Point changes in a minibinder against a lipocalin-like domain-containing protein

The target is a lipocalin-like domain-containing protein from Roseateles.

Target sequence: MKTMTLLRRRLTLAGLLGMAGLASAQQPDSARPPVLVGHWRRTRIVLEEPVDDHLTLGADGRMTTWQVKATSRSTPQAGRWRVLEGQLMLQVPGEAEGGAPYFIHEGRLVFPNIPNRRQFWERMP

Starting binder sequence: SIKKATVTTTLNGDTLTLEIFYDPDDPDDIAVEQTGDKGDYEILSAEYIDPDNGIIRIIFEDENGQKYEILVAIEKQPGFYTVTFKPPRPIDNQ

A model of the two together, with the target as the first chain:
Amino acid sequence: MKTMTLLRRRLTLAGLLGMAGLASAQQPDSARPPVLVGHWRRTRIVLEEPVDDHLTLGADGRMTTWQVKATSRSTPQAGRWRVLEGQLMLQVPGEAEGGAPYFIHEGRLVFPNIPNRRQFWERMP
Amino acid sequence: SIKKATVTTTLNGDTLTLEIFYDPDDPDDIAVEQTGDKGDYEILSAEYIDPDNGIIRIIFEDENGQKYEILVAIEKQPGFYTVTFKPPRPIDNQ
């Protein structure tokens, strides 16, 4: 009767405070570095033609990516991004999350370990 | 696992839609189906011509026997794939 009611109240209160505290404290300091937030673009040669890759990284952890050619533009893919242990992690629905080491050099986003060419992404206005 | 990429373009006034079924872990596992409003196109072949760069060559034929080539690049990025293509061009026998 009364004893069971008091026990349930105590367990509920303790669980609520513990869960809320942990969830709030884990907004990660580097998960979404402000320096990465923005619209990034690079040009590469694909099938002997220039292609512009576009990547937007939102402060809310959303991302979008699309490709532009002289005669066409791809449908944007929307997904999520975060930084984990020095890697920029990206994921669109239906794909496994993927990451690559990165750094910022003179305002450019650089992925040094992508092998088929050294590429700097320029920040768009 | 098998993934799907879609290419939509125009050819001879028709909307041509190709659905490419590919496996990033097995470049021999590739299939292409044509869907679209009109036009009677037959897929003759689909194969990687440059697997390291994800370049696929698709050959198809219209109802008059004219063959076309479309080159498609499906390239792995962290967490997604890019899909780009050149417009179809007629090959051999016009």
């Amino acid at each position: 009767m009364k004893t069971m009611t008091l026990l349930r109240r105590r367990l509920t209160l303790a669980g609520l405070l513990g869960m809320a505290g942990l969830a709030s404290a884990q907004q990660p300091d580097s998960a979404r570095p402000p320096v990465l937030v923005g619209h990034w673009r690079r040009t590469r040669i694909v099938l002997e033609e220039p292609v512009d890759d576009h990547l937007t990284l939102g402060a809310d952890g959303r991302m979008t990516t699309w490709q532009v050619k002289a005669t066409s533009r791809s449908t944007p893919q929307a997904g999520r991004w975060r930084v984990l242990e020095g890697q920029l992690m990206l994921q669109v629905p239906g794909e496994a999350e993927g990451g690559a080491p990165y750094f910022i050099h003179e305002g450019r986003l650089v992925f040094p370990n992508i092998p088929n060419r050294r590429q700097f992404w320029e920040r768009m206005p | 696992s098998i993934k799907k990429a879609t290419v939509t373009t125009t050819l001879n006034g028709d909307t041509l839609t190709l659905e490419i079924f590919y496996d990033p872990d097995d470049p021999d596992d590739i299939a292409v189906e044509q869907t679209g409003d009109k036009g009677d196109y037959e897929i003759l072949s689909a194969e990687y011509i440059d697997p390291d760069n994800g370049i696929i060559r698709i050959i198809f034929e219209d109802e008059n026997g004219q063959k076309y080539e479309i080159l498609v690049a499906i390239e792995k990025q962290p967490g997604f794939y890019t899909v780009t293509f050149k417009p179809p061009r007629p090959i051999d026998n016009q």

Nothing here is measured in a laboratory: every structure and every outcome is a computed prediction.

The first mutant is G79Q, and its predicted consequence is weakened binding. In the starting design, which is the incumbent, G79 lies in a loop and forms a backbone-to-backbone hydrogen bond with target V92. With glutamine there, the binder cannot be placed on the target with confidence. Glycine may allow a close approach or a backbone shape that a side chain hinders. The change is dropped.

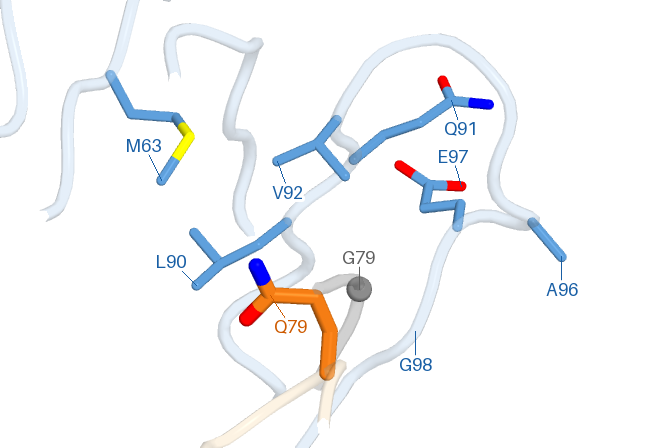
G79Q near target L90, Q91, V92 and G98, with the old side chain in gray, the new one in orange and target residues in blue. These views use one predicted model apiece and draw its polar contacts as dashes; only those that persist from model to model count as bonds in the text.

The computed verdict on E61K is essentially unchanged binding. Binder position 61, on strand 5, makes no consistent contact with the target as either glutamate or lysine, which probably explains why reversing its charge matters so little. Elsewhere, binder T84 now rests against target V51, with no evident benefit. The incumbent stays.

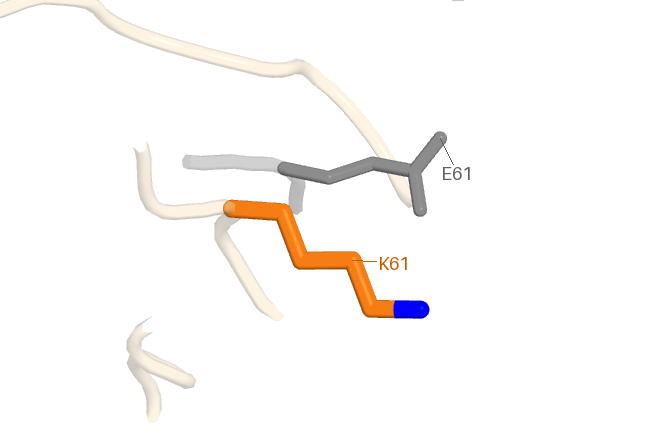
E61K, with no target residue close enough to be drawn.

A73L is expected to weaken binding greatly. A73, on binder strand 6, sits against target L47, a loop residue also contacted by binder I55, L71 and K86. The mutant has no reliably modelled binding position. Although leucine is nonpolar like its partner, it is much larger than alanine and probably does not fit. Alanine is retained.

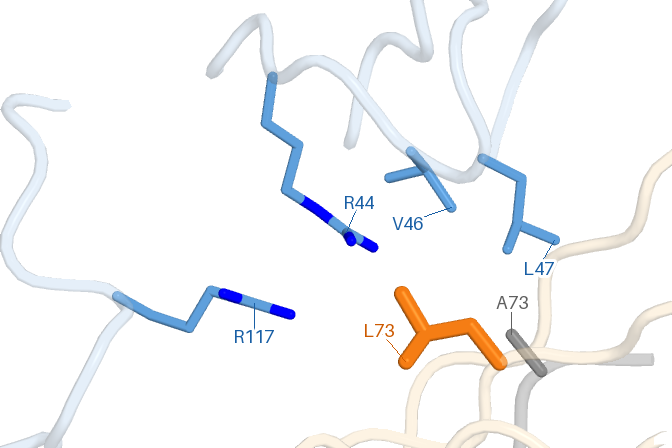
A73L beside target R44, V46 and L47.

The predicted consequence of F80V is weakened binding. In the incumbent, the ring of binder loop residue F80 lies against target T65, L90 and V92. With valine, the arrangement of the complex becomes uncertain. A short, branched side chain presumably cannot cover this largely nonpolar patch as the ring does, and the change is discarded.

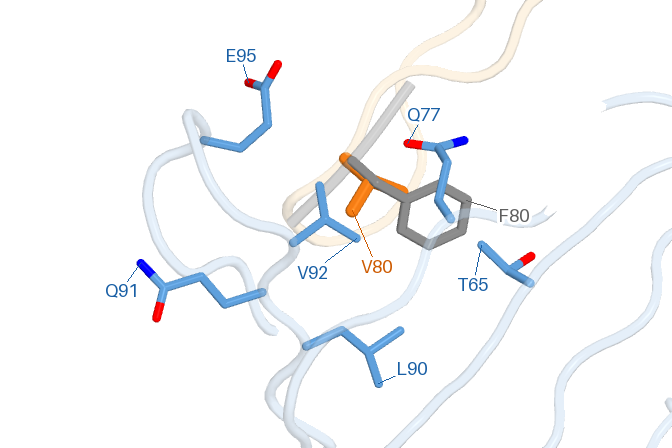
F80V laid onto the earlier design's pose, near target T65, L90 and V92.

The modelled verdict on G79N is sharply reduced binding. The incumbent's hydrogen bond from G79 to target V92 gives way to a complex too uncertain for contacts to be assigned. Asparagine can often adopt backbone shapes typical of glycine, yet it fares worse than glutamine, a difference the contacts do not explain. Both results suggest that an added side chain disturbs this loop, and glycine stays.

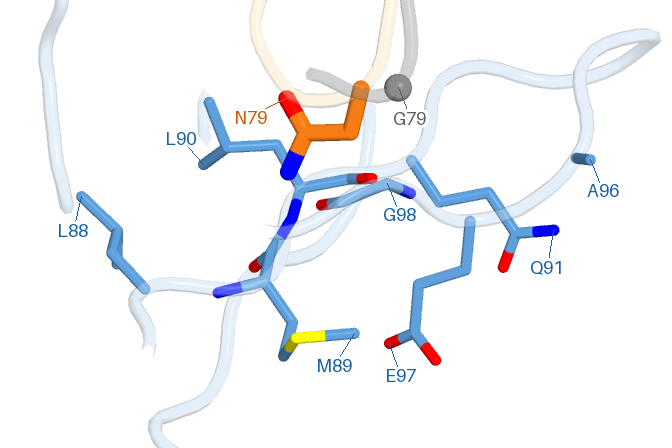
G79N laid onto the earlier design's pose, near target L88, L90, Q91 and G98.

F80A is predicted to weaken binding. The change removes the ring that covers target T65, L90 and V92, and no dependable binding position emerges. As with valine, the likely cause is lost nonpolar surface. The incumbent keeps F80.

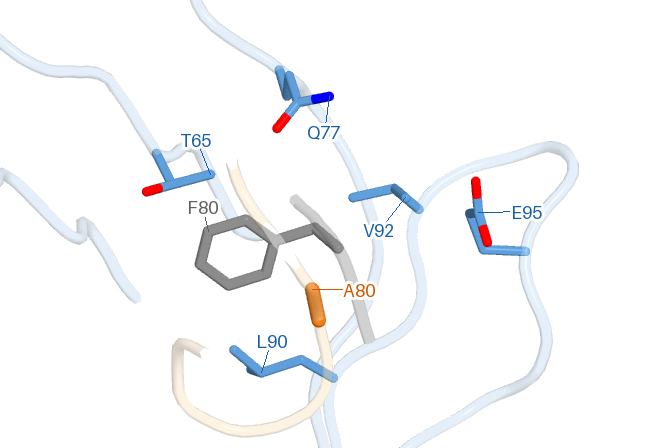
F80A near target T65, L90 and V92.

The expected consequence of A73E is weakened binding. The methyl group that meets target L47 is replaced by a longer, charged side chain, and the binder's placement is again unresolved. The loss is smaller than with leucine, so charge is unlikely to be the main problem, and the shared increase in size is a better candidate. The change is not kept.

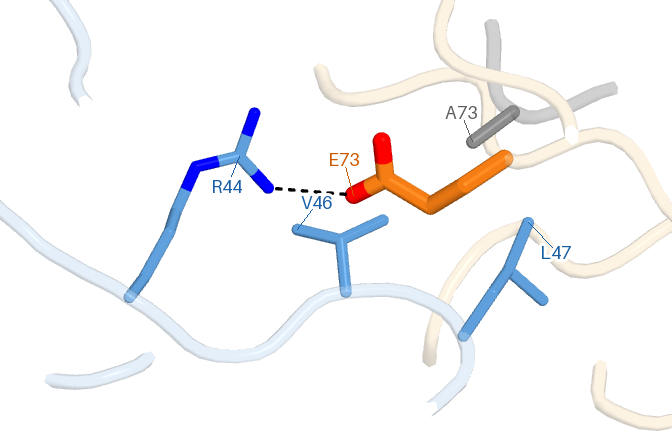
A73E beside target R44, V46 and L47.

The computed verdict on F80T is reduced binding. Threonine resembles valine in shape but carries a hydroxyl, and it too leaves the complex poorly defined. The smaller replacements, polar or not, all point to a need for a broad side chain over target T65, L90 and V92. The incumbent stands.

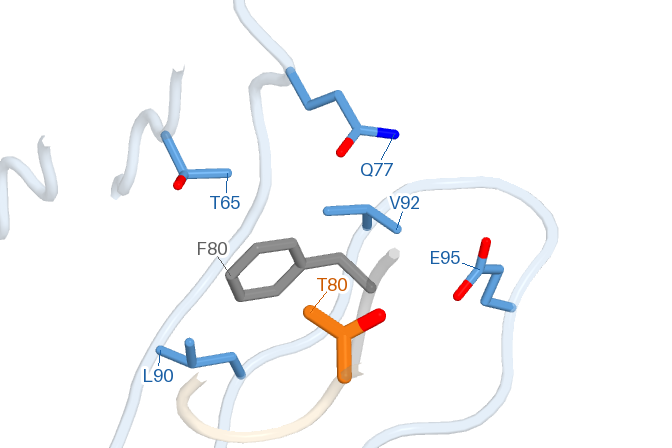
F80T near target T65, L90 and V92.

A73M is expected to weaken binding severely. Methionine is unbranched and flexible, but putting it in place of the alanine against target L47 still yields no trustworthy complex. Leucine, glutamate and methionine differ in chemistry and all exceed alanine in size, which suggests a tight space. A73 remains.

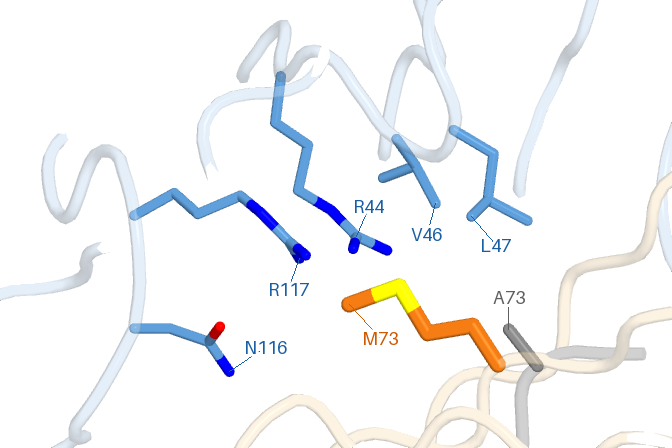
A73M with target R44, V46, L47, N116 and R117.

The predicted consequence of D37A is roughly preserved binding. This binder loop position has no lasting contact with the target before or after the change, so its negative charge appears to contribute little to the interface. The mutant does not displace the incumbent.

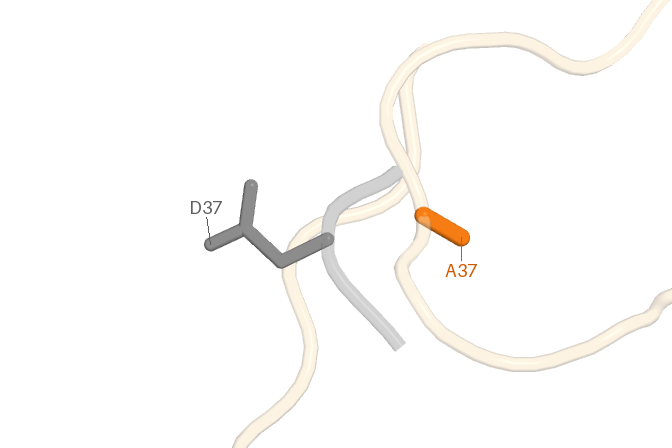
D37A, with no target residue near enough to be shown.

The modelled verdict on K3M is reduced binding. K3, on binder strand 1, lies against target E95 and forms a salt bridge with it. Methionine offers a similar long chain without the positive charge, and the mutant cannot be positioned with any certainty. The charge pair therefore seems to help anchor the binder, and lysine is retained.

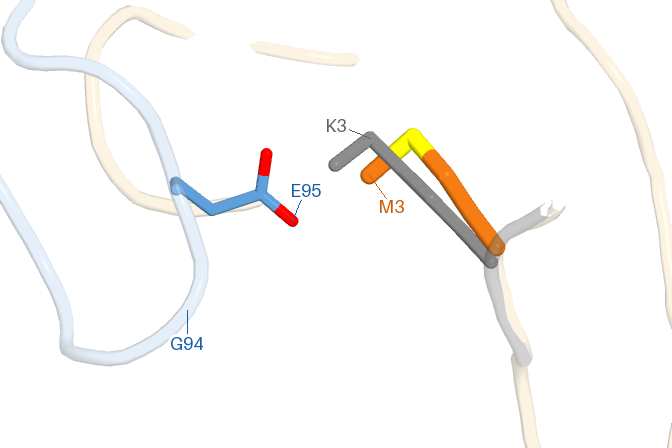
K3M laid onto the earlier design's pose, beside target G94 and E95.

T84I is predicted to strengthen binding greatly. T84, on binder strand 7, only grazes target V46, L47, V51 and Q67, whereas I84 packs against V46, V51 and Q67. Isoleucine keeps the branched shape that suits a strand while exchanging the hydroxyl for a larger hydrocarbon group. It probably fills a gap beside the target's valines that threonine leaves open. T84I becomes the incumbent, and subsequent mutants carry it.

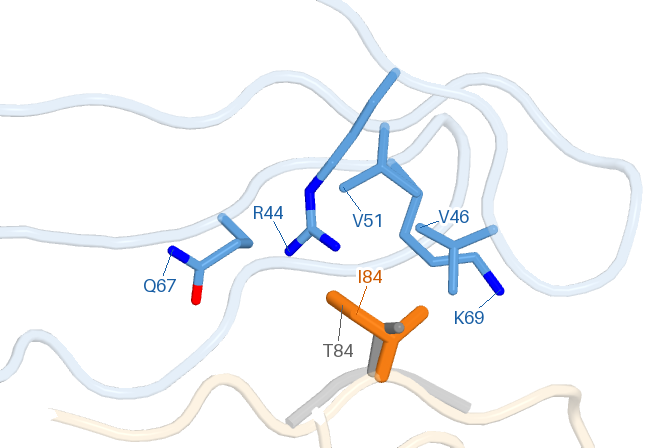
T84I among target R44, V46, V51, Q67 and K69.

The expected consequence of Y81S is greatly weakened binding. Y81, on binder strand 7, makes a backbone hydrogen bond to target Q77 and leans on target E95. S81 still hydrogen bonds to that glutamine, but the contact with E95 disappears, the binder shifts, and the salt bridge from binder K3 to E95 is lost. The ring may thus hold this part of the interface in register. The change is discarded.

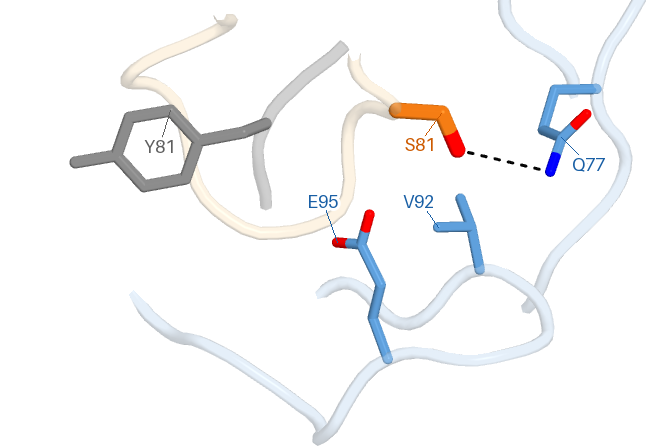
Y81S with target Q77, V92 and E95, the old binder laid onto the new pose.

The computed verdict on T8S is little or no change in binding. Neither threonine nor serine at this position on binder strand 1 engages the target consistently, so the missing methyl group has no obvious role in the interface. The incumbent remains T84I.

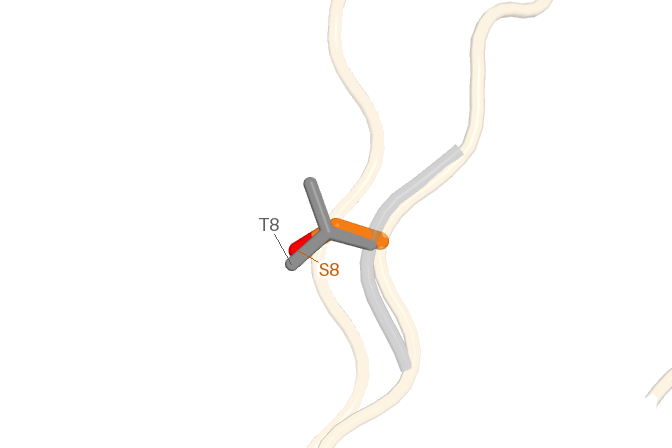
T8S, with no target residue close enough to appear.

E75D is expected to weaken binding sharply. E75, on binder strand 6, forms a salt bridge with target R44. D75 keeps that bridge and adds a hydrogen bond to target Q67, but its carboxylate lies close to the like-charged target D53. Repulsion there plausibly outweighs the new bond, so side-chain length seems to matter even when charge is conserved. Glutamate stays.

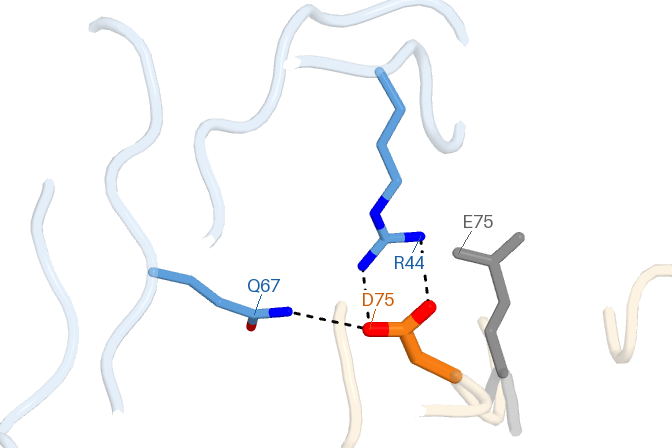
E75D with target R44 and Q67, the old binder laid onto the new pose.

The predicted consequence of G79I is weakened binding. I79 gives up the backbone hydrogen bond with target V92 and instead packs against target L88, L90, G98, G99 and A100. Its neighbors rearrange: binder P78 leaves target G98 and G99 for F111 and I114, binder Q77 comes against target R44, and binder Y81 loses its backbone hydrogen bond to target Q77. The new packing apparently does not repay the disruption, consistent with glutamine and asparagine also faring worse than glycine. The change is dropped.

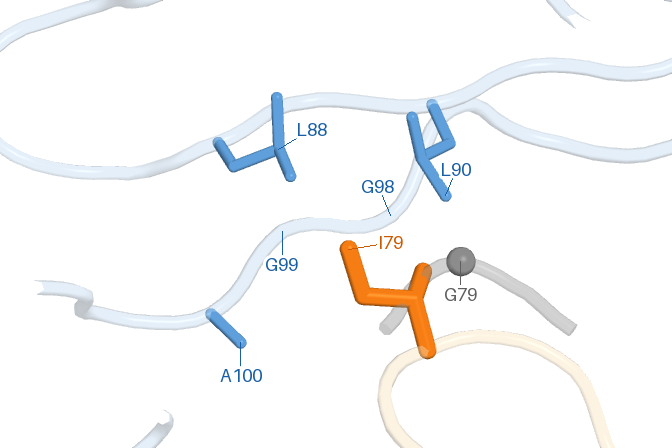
G79I with target L88, L90, G98, G99 and A100, the old binder laid onto the new pose.

The modelled verdict on P78I is improved binding. Binder loop residue P78 contacts only target G98 and G99, while I78 keeps those contacts and extends to target L90, A100, F111 and I114. The backbone hydrogen bond between binder G79 and target V92 is lost, so that bond is evidently not indispensable. Isoleucine reaches much the same nonpolar surface as in G79I, but from position 78 it leaves the glycine and the Y81 hydrogen bond in place, which may explain the different outcome. P78I is carried forward.

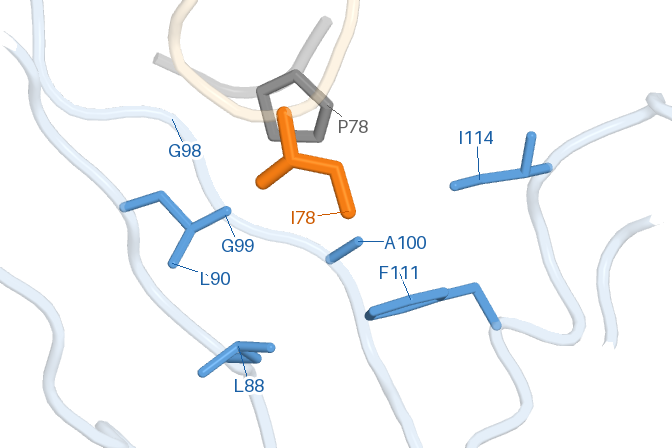
P78I with target L88, L90, G98, G99, A100, F111 and I114.

The best design overall is P78I/T84I. Its interface is modelled with confidence, and its predicted binding is far better than that of the starting design.

Final binder sequence: SIKKATVTTTLNGDTLTLEIFYDPDDPDDIAVEQTGDKGDYEILSAEYIDPDNGIIRIIFEDENGQKYEILVAIEKQIGFYTVIFKPPRPIDNQ

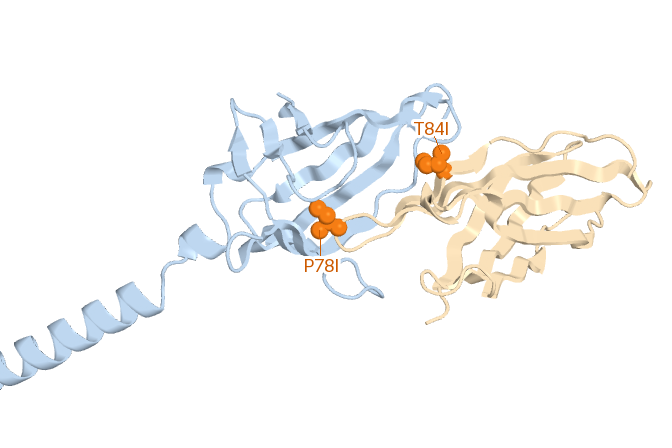
The whole final complex, with the target in pale blue, the binder in pale orange and the side chains that differ from the start as orange spheres.

The predictions favor a binder that covers the target's nonpolar patches with well-fitted side chains. Isoleucine at binder position 84, against target V46, V51 and Q67, gives the largest predicted gain, and isoleucine at 78 adds to it by reaching target L90, A100, F111 and I114. Aromatic rings are preferred to the smaller residues tried at binder positions 80, over target T65 and V92, and 81, against target E95. The favored charges are lysine at 3 for target E95 and glutamate at 75 for target R44. Binder I55, L71 and K86 also contact target L47, and binder Q77, T82 and F85 hydrogen bond to target R42, R44 and K69 respectively, although none of these positions is varied.

The same predictions argue against enlarging binder A73 or G79, shrinking F80 or Y81, removing the charge of K3, or shortening E75 so that its carboxylate approaches target D53. The changes tried at binder positions 8, 37 and 61, which make no consistent target contact, have little predicted effect.